Side-chain substitutions in a minibinder against a type 11 methyltransferase

The target is methyltransferase type 11 from Hyphomicrobiales.

Target sequence: MAKAGEPRPGAGLWHRLGRQLARPQGRAGALAGHLMAWVNRRPNALAIAALEVRPDDHVLEIGFGPGDGLAMLARQAGLGLIHGIDGSPAMLAQASRRNAQAIAEGRMRLATGDMRRLPFPDASFDKVLGVNVAYFFDPDGAAVAEIHRVLRPGGRVALYVTDRATMAGWPFADPRTHVTYDWADLKHLIAGGGFEPARVMIRALDLPLGVKGLIATARR

Starting binder sequence: DEDEYELIKELFDIFDVDIDDKDLIKAFYKLFKYMENGDDLTVFGITFSDKKELLKYIVDKAEKNYPNNKGLFFLLKLLAIAVSD

Predicted complex (target, then binder):
Amino acid sequence: MAKAGEPRPGAGLWHRLGRQLARPQGRAGALAGHLMAWVNRRPNALAIAALEVRPDDHVLEIGFGPGDGLAMLARQAGLGLIHGIDGSPAMLAQASRRNAQAIAEGRMRLATGDMRRLPFPDASFDKVLGVNVAYFFDPDGAAVAEIHRVLRPGGRVALYVTDRATMAGWPFADPRTHVTYDWADLKHLIAGGGFEPARVMIRALDLPLGVKGLIATARR
Amino acid sequence: DEDEYELIKELFDIFDVDIDDKDLIKAFYKLFKYMENGDDLTVFGITFSDKKELLKYIVDKAEKNYPNNKGLFFLLKLLAIAVSD
């Protein structure tokens, strides 16, 4: 935990924690990795469903982690092209192994990169997906503004987060290291990036054990 | 089983769960093996009807015996998401 008065760690903290859990050492590390894959299945599936991906869509996932969401996208956008950007070289390696066939076939391209400055031209994508990544967005809105920039007119973004109330009990969900969101804050984040507030929809999800998630969608 | 115990204890260490409760550990092990391989959900002579029922059993035990263990409840929240499929 950072000392009082120190700057909050940047967007890379979640990636460091994810690398520890996703790069298994021994049998327990492998089991932790399987748990994280299981944990992400439902958030990925729900957020992807909210995107309404078509077979010929060009799709970007930001913060793709171990690559489970990328694999789901590859099955749905089989005639399109999938790009992924993550800040972690360890995640890039893991996601590339998981998605080796789609990459070899030229249907998927993954890279490390900065979400505040996406290495793509304006209006490159029909759909953008982000699952468990918004905790690391700066308050200035740069990441959402980049999402808006790279979406084609009429294109759609879907972001999933576990809500603030659920995260408040988590050991690493310190406000110094993670930005957390309730419904209103998530809507404000997206609108602040250039999406019209009336076109920003937030859907609350009730999961077991009082876990609550939020899926935000918006069209450019 | 000694291998089962050590596996879950090591997992607990990764998640900062400082608990040495053999019944809890066995229940966790059984849930993970079911989720991994589709094994039966029989533990303590009880056959649970699905993974959510076994998770409920684990949560009830944790709330009764370890209500203030943050690492344990973090792990349980992740499992709740995982079994909601």
């Amino acid at each position: 935990m950072a000392k009082a008065g120190e700057p909050r760690p940047g967007a890379g903290l979640w990636h460091r924690l994810g690398r520890q859990l996703a790069r298994p050492q021994g049998r327990a590390g492998a089991l932790a990795g399987h748990l994280m894959a299981w944990v992400n299945r439902r958030p990925n599936a729900l957020a992807i469903a909210a995107l309404e991906v078509r077979p010929d869509d060009h799709v970007l996932e930001i913060g793709f982690g171990p690559g489970d969401g990328l694999a789901m996208l590859a099955r749905q956008a089989g005639l399109g092209l999938i790009h992924g950007i993550d800040g972690s070289p360890a995640m890039l390696a893991q996601a590339s192994r998981r998605n080796a066939q789609a990459i070899a076939e030229g249907r998927m391209r993954l890279a490390t990169g900065d979400m505040r400055r996406l290495p793509f031209p304006d209006a490159s994508f029909d759909k953008v997906l982000g699952v468990n990544v918004a905790y690391f967005f700066d308050p200035d809105g740069a990441a959402v503004a980049e999402i808006h920039r790279v979406l084609r007119p009429g294109g759609r973004v879907a972001l999933y987060v576990t809500d603030r109330a659920t995260m408040a009990g988590w050991p690493f969900a310190d406000p110094r290291t993670h930005v957390t969101y309730d419904w209103a804050d998530l809507k404000h984040l997206i609108a602040g990036g250039g999406f019209e507030p009336a076109r920003v929809m937030i859907r609350a999800l009730d999961l077991p054990l009082g876990v609550k998630g939020l899926i935000a969608t918006a069209r450019r | 089983d000694e291998d089962e115990y050590e596996l879950i204890k090591e997992l607990f260490d990764i998640f900062d769960v400082d608990i040495d409760d053999k019944d809890l550990i066995k229940a966790f092990y059984k849930l993970f093996k079911y989720m991994e391989n589709g094994d039966d959900l029989t533990v303590f002579g009880i056959t649970f009807s699905d993974k959510k029922e076994l998770l409920k059993y684990i949560v009830d035990k944790a709330e009764k015996n370890y209500p203030n263990n943050k690492g344990l409840f973090f792990l349980l929240k992740l499992l709740a998401i995982a079994v909601s499929d």

All structures and binding effects described here are computed predictions, and none has been measured.

The first variant carries G71N, in helix 4 of the binder, and is predicted to be advantageous. Glycine has no steady contact with the target, whereas asparagine rests against the target's loop residue P171. Binder L11 loses its contact with target L31, but the added packing at the loop may outweigh this. The variant becomes the parent, meaning the best design so far, from which subsequent variants are made and against which they are judged.

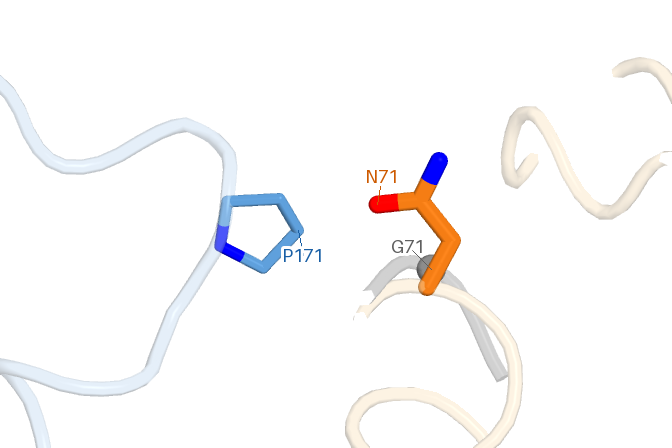
G71N beside target P171, with the old side chain in gray, the new one in orange and the target residue in blue. Here and below, any dashes link polar atoms that lie close in one sampled model; only those that persist from model to model count as bonds in the text.

A80E, also in helix 4, is predicted to be tolerated. Alanine lies against target P208 and L209, while glutamate only grazes L209. Binder K77 also loses contact with target V211, and binder A82 with target V39. The contacts do not explain why these losses cost so little. With no clear gain, the parent keeps alanine.

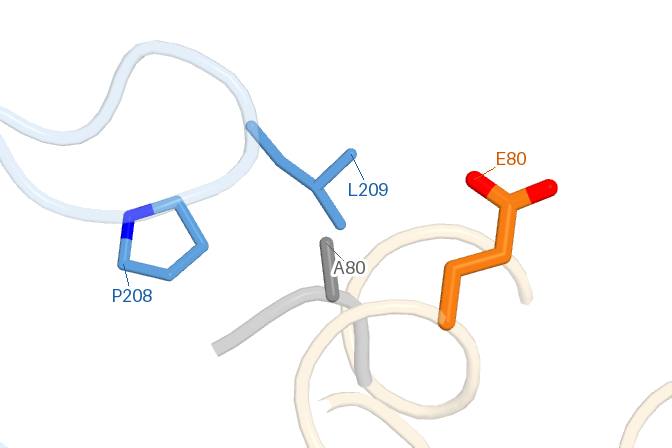
A80E with target P208 and L209.

In helix 1, L11A gives a predicted loss. The parent's leucine contacts target A32; the alanine meets target L31 instead, and elsewhere binder S84 parts from target P208. A methyl group offers much less nonpolar surface than a leucine side chain, so it probably covers this target helix less well. Leucine stays.

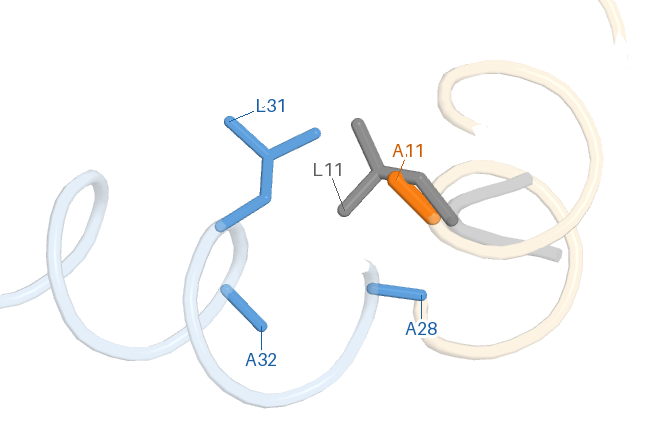
L11A with target A28, L31 and A32.

The substitution A82G, near the end of helix 4, is predicted to be damaging and is not kept. Alanine fits against target W38 and V39, whereas glycine only brushes these residues and target R41. In helix 1, binder E10 replaces I14 against target A28. Removing the methyl group probably costs close packing, and the flexibility of glycine may also loosen the helix.

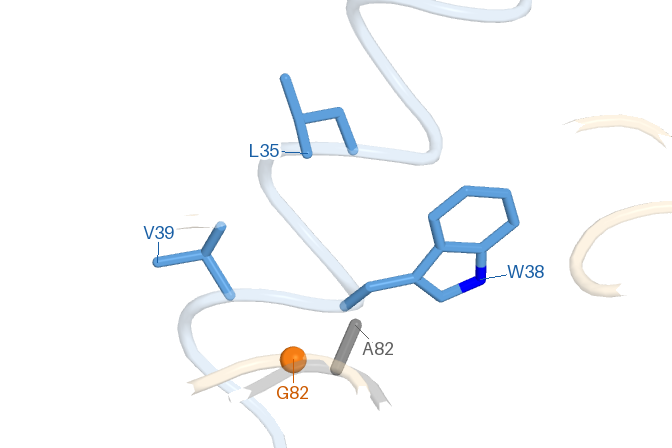
A82G with target L35, W38 and V39.

At the same position, A82I brings a large predicted loss. The variant cannot be placed reliably on the target, so there are no new contacts to compare with those of alanine at target W38 and V39. Taken with the glycine result, this suggests a space that suits a methyl group but cannot hold a bulky, branched side chain. The parent retains A82.

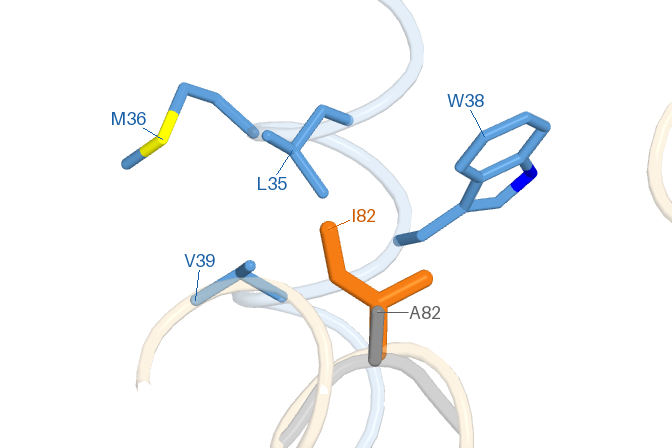
A82I laid onto the parent's pose, with target L35, M36, W38 and V39.

M35Y, in binder helix 2, is predicted to be damaging. Both methionine and tyrosine lie against target W38, but with tyrosine the neighboring binder residue E36 loses its hydrogen bond to target H34 and its own contact with W38. Binder E10, L11 and I14 gain contacts with target A28, L31 and L17, respectively. The rigid ring may disturb helix 2 by more than these gains repay, and the substitution is dropped.

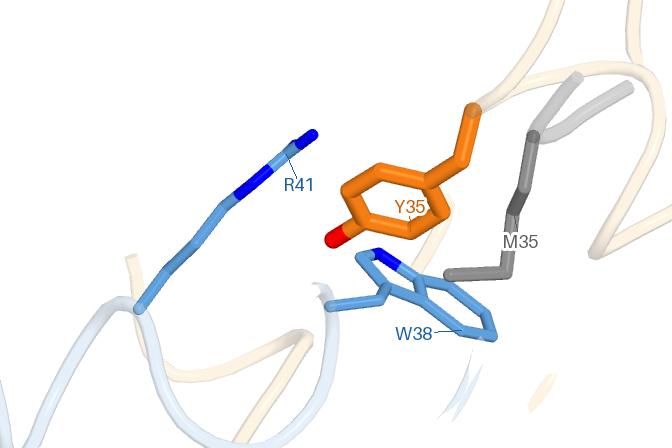
M35Y with target W38 and R41.

A variant with L78F, in helix 4, shows a predicted loss and is set aside. Phenylalanine preserves the leucine's contact with target V39 and also reaches target W14, while binder E10 takes the place of I14 against target A28. The larger ring may shift the way the binder sits. Reaching more of the target does not necessarily mean fitting it better.

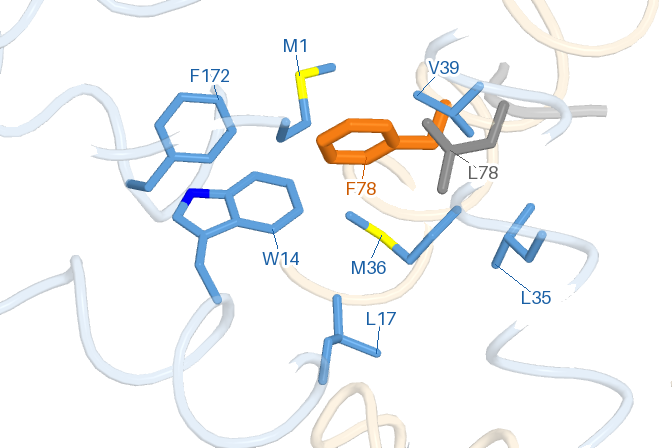
L78F with nearby target residues, including W14, L35, M36 and V39.

L75E, one turn earlier in helix 4, is predicted to be tolerated. Leucine and glutamate each only skim target L35, and binder L11 regains its contact with target L31. A side chain so lightly engaged can probably carry a charge without burying it in the interface. The parent is unchanged.

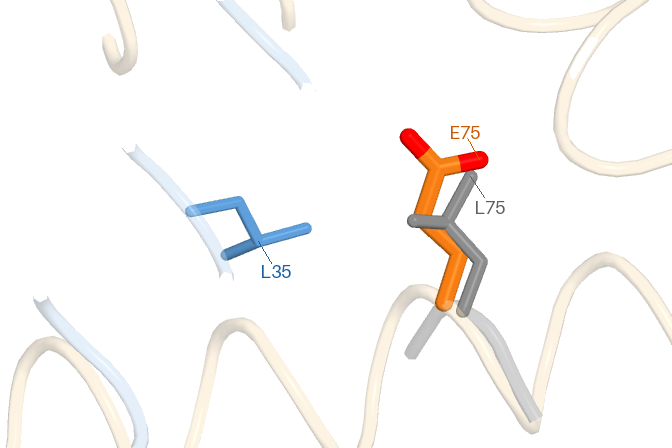
L75E with target L35.

L78N is predicted to be damaging. The parent's leucine sits against target V39, but the variant yields no dependable bound arrangement from which to read contacts. Asparagine branches at the same point as leucine but ends in a polar amide, which is presumably a poor partner for the nonpolar valine. Leucine is retained.

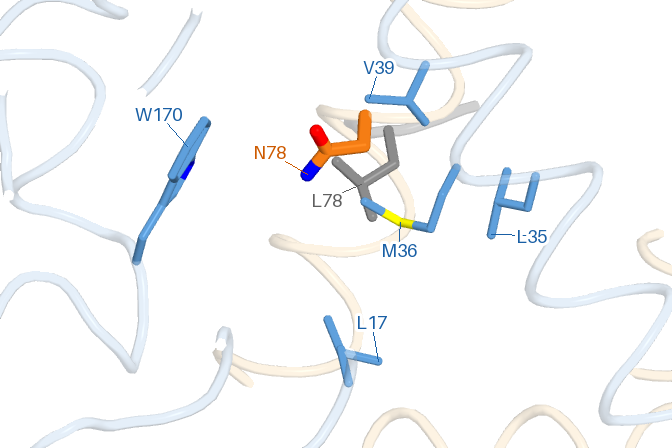
L78N with target L17, L35, M36, V39 and W170.

With A80H, predicted binding is essentially unchanged. Histidine keeps the alanine's contact with target L209 but not with P208. Binder K77 and I81 lose target V211 and binder A82 loses target V39, while binder L11 picks up target L31. Since glutamate is also tolerated, position 80 probably lies at an edge where longer side chains can turn toward solvent. Alanine remains in the parent.

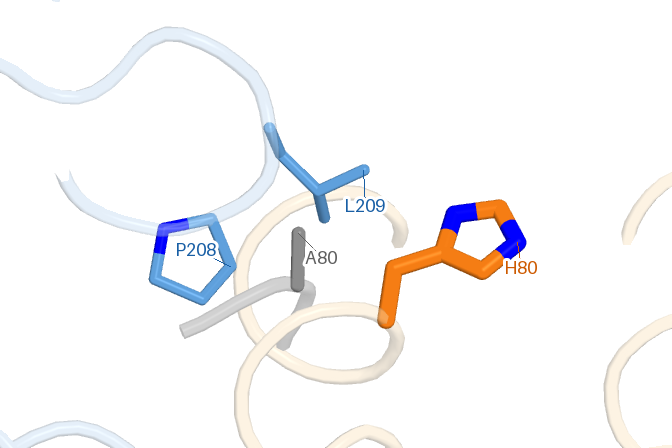
A80H with target P208 and L209.

F32I, in helix 2, is predicted to be tolerated. Phenylalanine spans target L31, L35 and W38; isoleucine holds on to L31 and W38, and binder L11 gains contact with target L31. The aromatic ring thus appears dispensable when another hydrophobic side chain covers much of the same surface. The substitution is not carried forward.

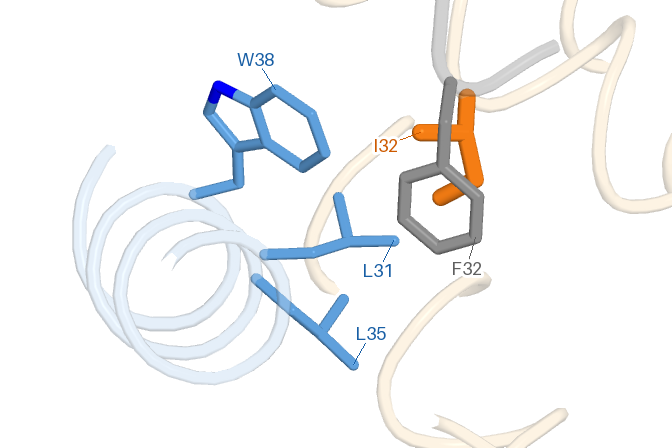
F32I with target L31, L35 and W38.

S84V, in the loop after helix 4, gives a predicted gain. Serine contacts target P208, and valine keeps that contact while also leaning against target R42. Its methyl groups probably suit the proline ring and the aliphatic stretch of the arginine better than a small polar side chain does. This variant, G71N+S84V, becomes the parent.

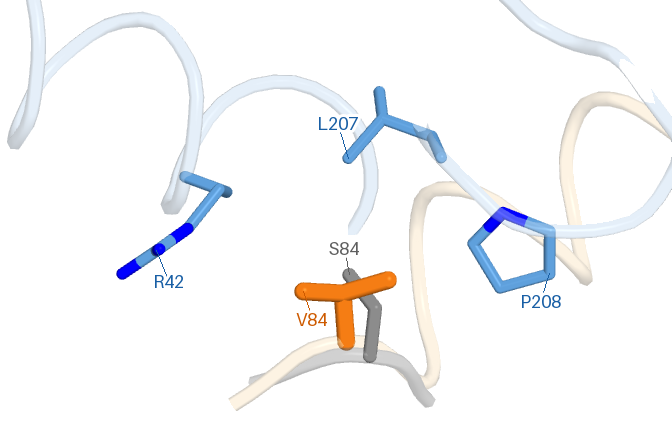
S84V with target R42, L207 and P208.

K77Q, in helix 4, is predicted to be strongly advantageous. In the parent, lysine rests against target V211. Glutamine retains this contact, adds packing with target L209, and forms hydrogen bonds to target W170 and the backbone of L209. An amide can both donate and accept hydrogen bonds, whereas the charged amino group of lysine can only donate, which may explain why glutamine bridges these target loops so well. Binder L79, I81 and A82 lose contacts with target L35, L207 and V39, respectively, apparently at a smaller cost. The parent is now G71N+K77Q+S84V.

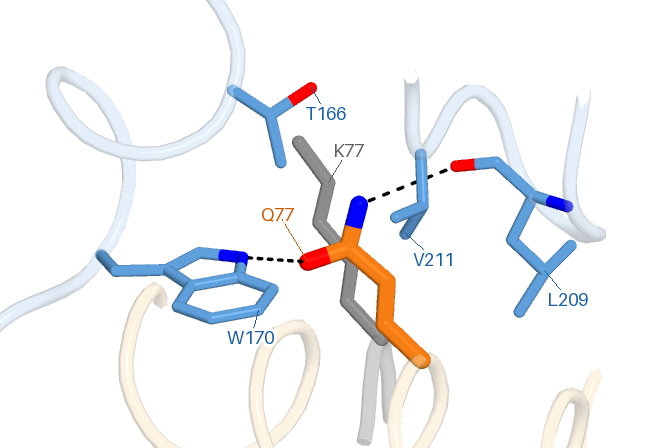
K77Q with target T166, W170, L209 and V211.

D18S, in the loop after helix 1, is predicted to be neutral. Neither aspartate nor serine makes a lasting contact with the target, which probably accounts for the result. A hydrogen bond appears between the backbone of binder D13 and target R16, but it brings no evident benefit, and the parent keeps D18.

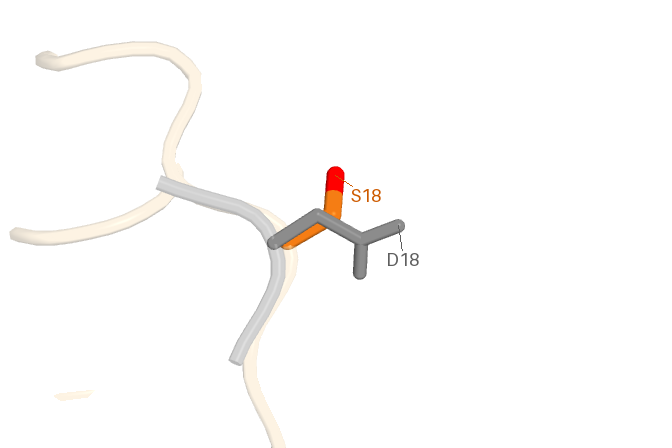
D18S, with no target residue near enough to be drawn.

In helix 1, F15H causes a large predicted loss. Phenylalanine nestles against target L17 and L35, while histidine makes only glancing contact with them. Binder E10 replaces I14 at target A28, and binder E36 gains packing with target H34. The smaller, more polar ring is likely a poor match for a surface made of leucines, and F15 is kept.

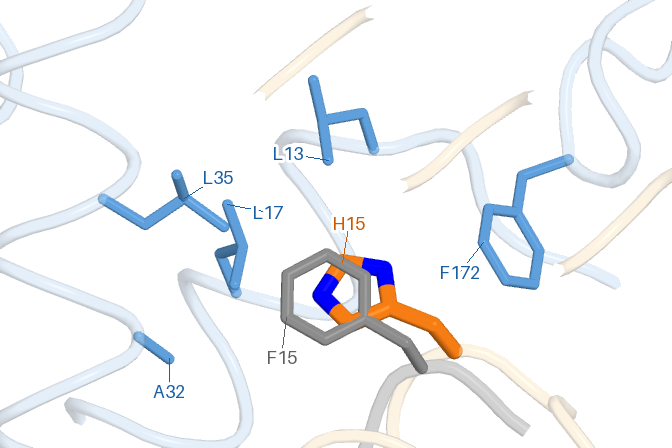
F15H with target L13, L17, A32, L35 and F172.

L78E is predicted to be severely damaging and is discarded. In the current parent, leucine contacts target L35 and V39; with glutamate, the binder has no reliably modelled placement. A likely cause is the cost of burying a carboxylate among nonpolar side chains. The contrast with the tolerated L75E shows how much the effect of a substitution depends on its surroundings.

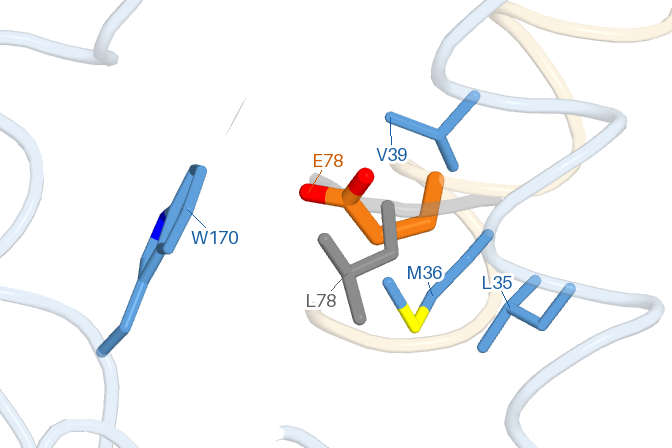
L78E with target L35, M36, V39 and W170.

L78V also produces a large predicted loss, so leucine stays. Valine still touches target L35 and V39 and adds target M36, but contacts change elsewhere. Binder F15 moves from target L35 to A32 and M36, binder F32 loses target W38, and binder E36 loses its hydrogen bond to target H34. The shorter side chain, branched next to the backbone, may make the binder settle differently. Together with phenylalanine, asparagine and glutamate, valine suggests that position 78 needs the size and shape of leucine as well as its hydrophobicity.

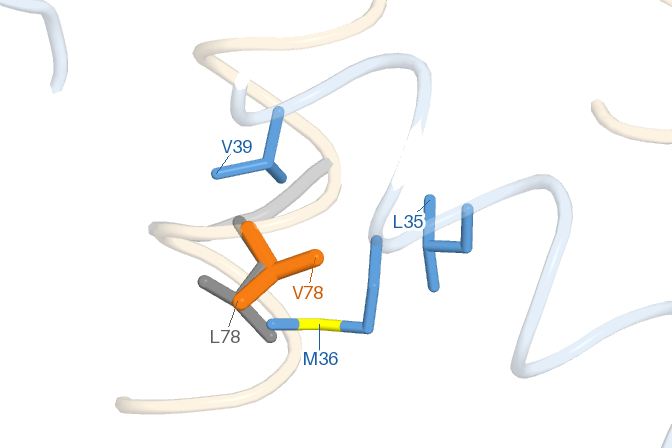
L78V with target L35, M36 and V39.

I81H, in helix 4, is predicted to be strongly damaging and is not adopted. Histidine maintains the isoleucine's contacts with target V39 and V211 and adds target P208. Binder L11, F15 and L78 gain target L35, A32 and M36, respectively. However, binder L7 loses target L31, binder F32 loses target W38, and the hydrogen bond from binder E36 to target H34 disappears. A flat, polar ring probably fits poorly between the target's valines and shifts the rest of the interface.

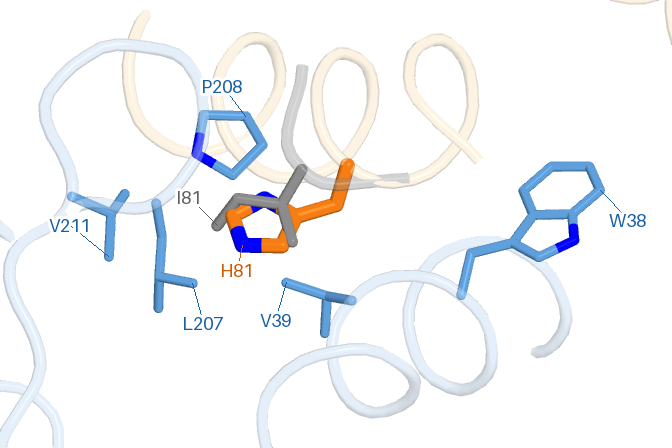
I81H with target W38, V39, L207, P208 and V211.

The best design overall is G71N+K77Q+S84V, which shows a large predicted gain over the starting binder and has a confidently modelled interface.

Final binder sequence: DEDEYELIKELFDIFDVDIDDKDLIKAFYKLFKYMENGDDLTVFGITFSDKKELLKYIVDKAEKNYPNNKNLFFLLQLLAIAVVD

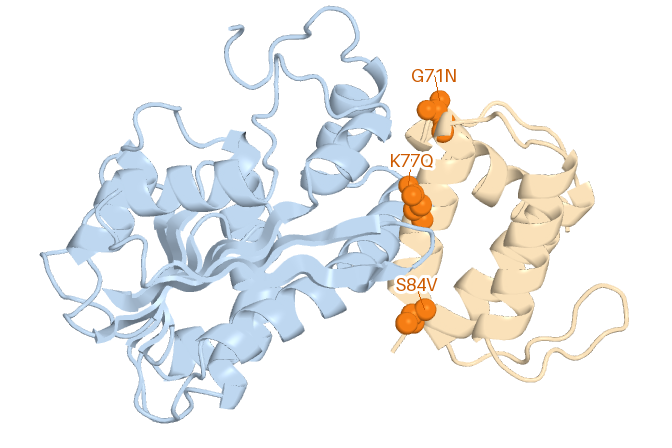
The final complex, with the target in pale blue, the binder in pale orange and the side chains from G71N+K77Q+S84V as orange spheres.

Against this target, the predictions favor closely fitted nonpolar side chains over the helical surface formed by target L17, L31, A32, L35, W38 and V39. On the binder, that means leucine at 11 and 78, phenylalanine at 15, isoleucine at 81 and the small alanine at 82. Methionine is preferred to tyrosine at binder position 35, while position 32 accepts either phenylalanine or isoleucine. The hydrogen bond from binder E36 to target H34 may be worth preserving, since several damaging variants lose it, although none tests it alone.

Beside this surface, the predictions favor glutamine at binder position 77, where it hydrogen bonds to target W170 and the L209 backbone and gives the largest gain. They also favor asparagine at 71 against target P171, and valine at 84 near target P208. Binder D16 and D85 form salt bridges with target R16 and R42, respectively, in the final model, but their contributions are untested. Binder positions 18, 75 and 80 tolerate the polar or charged replacements tried. The changes to avoid, according to the predictions, are polar side chains at 15, 78 or 81, trimming position 11 to alanine, and either enlarging or shrinking the side chains at 78 and 82.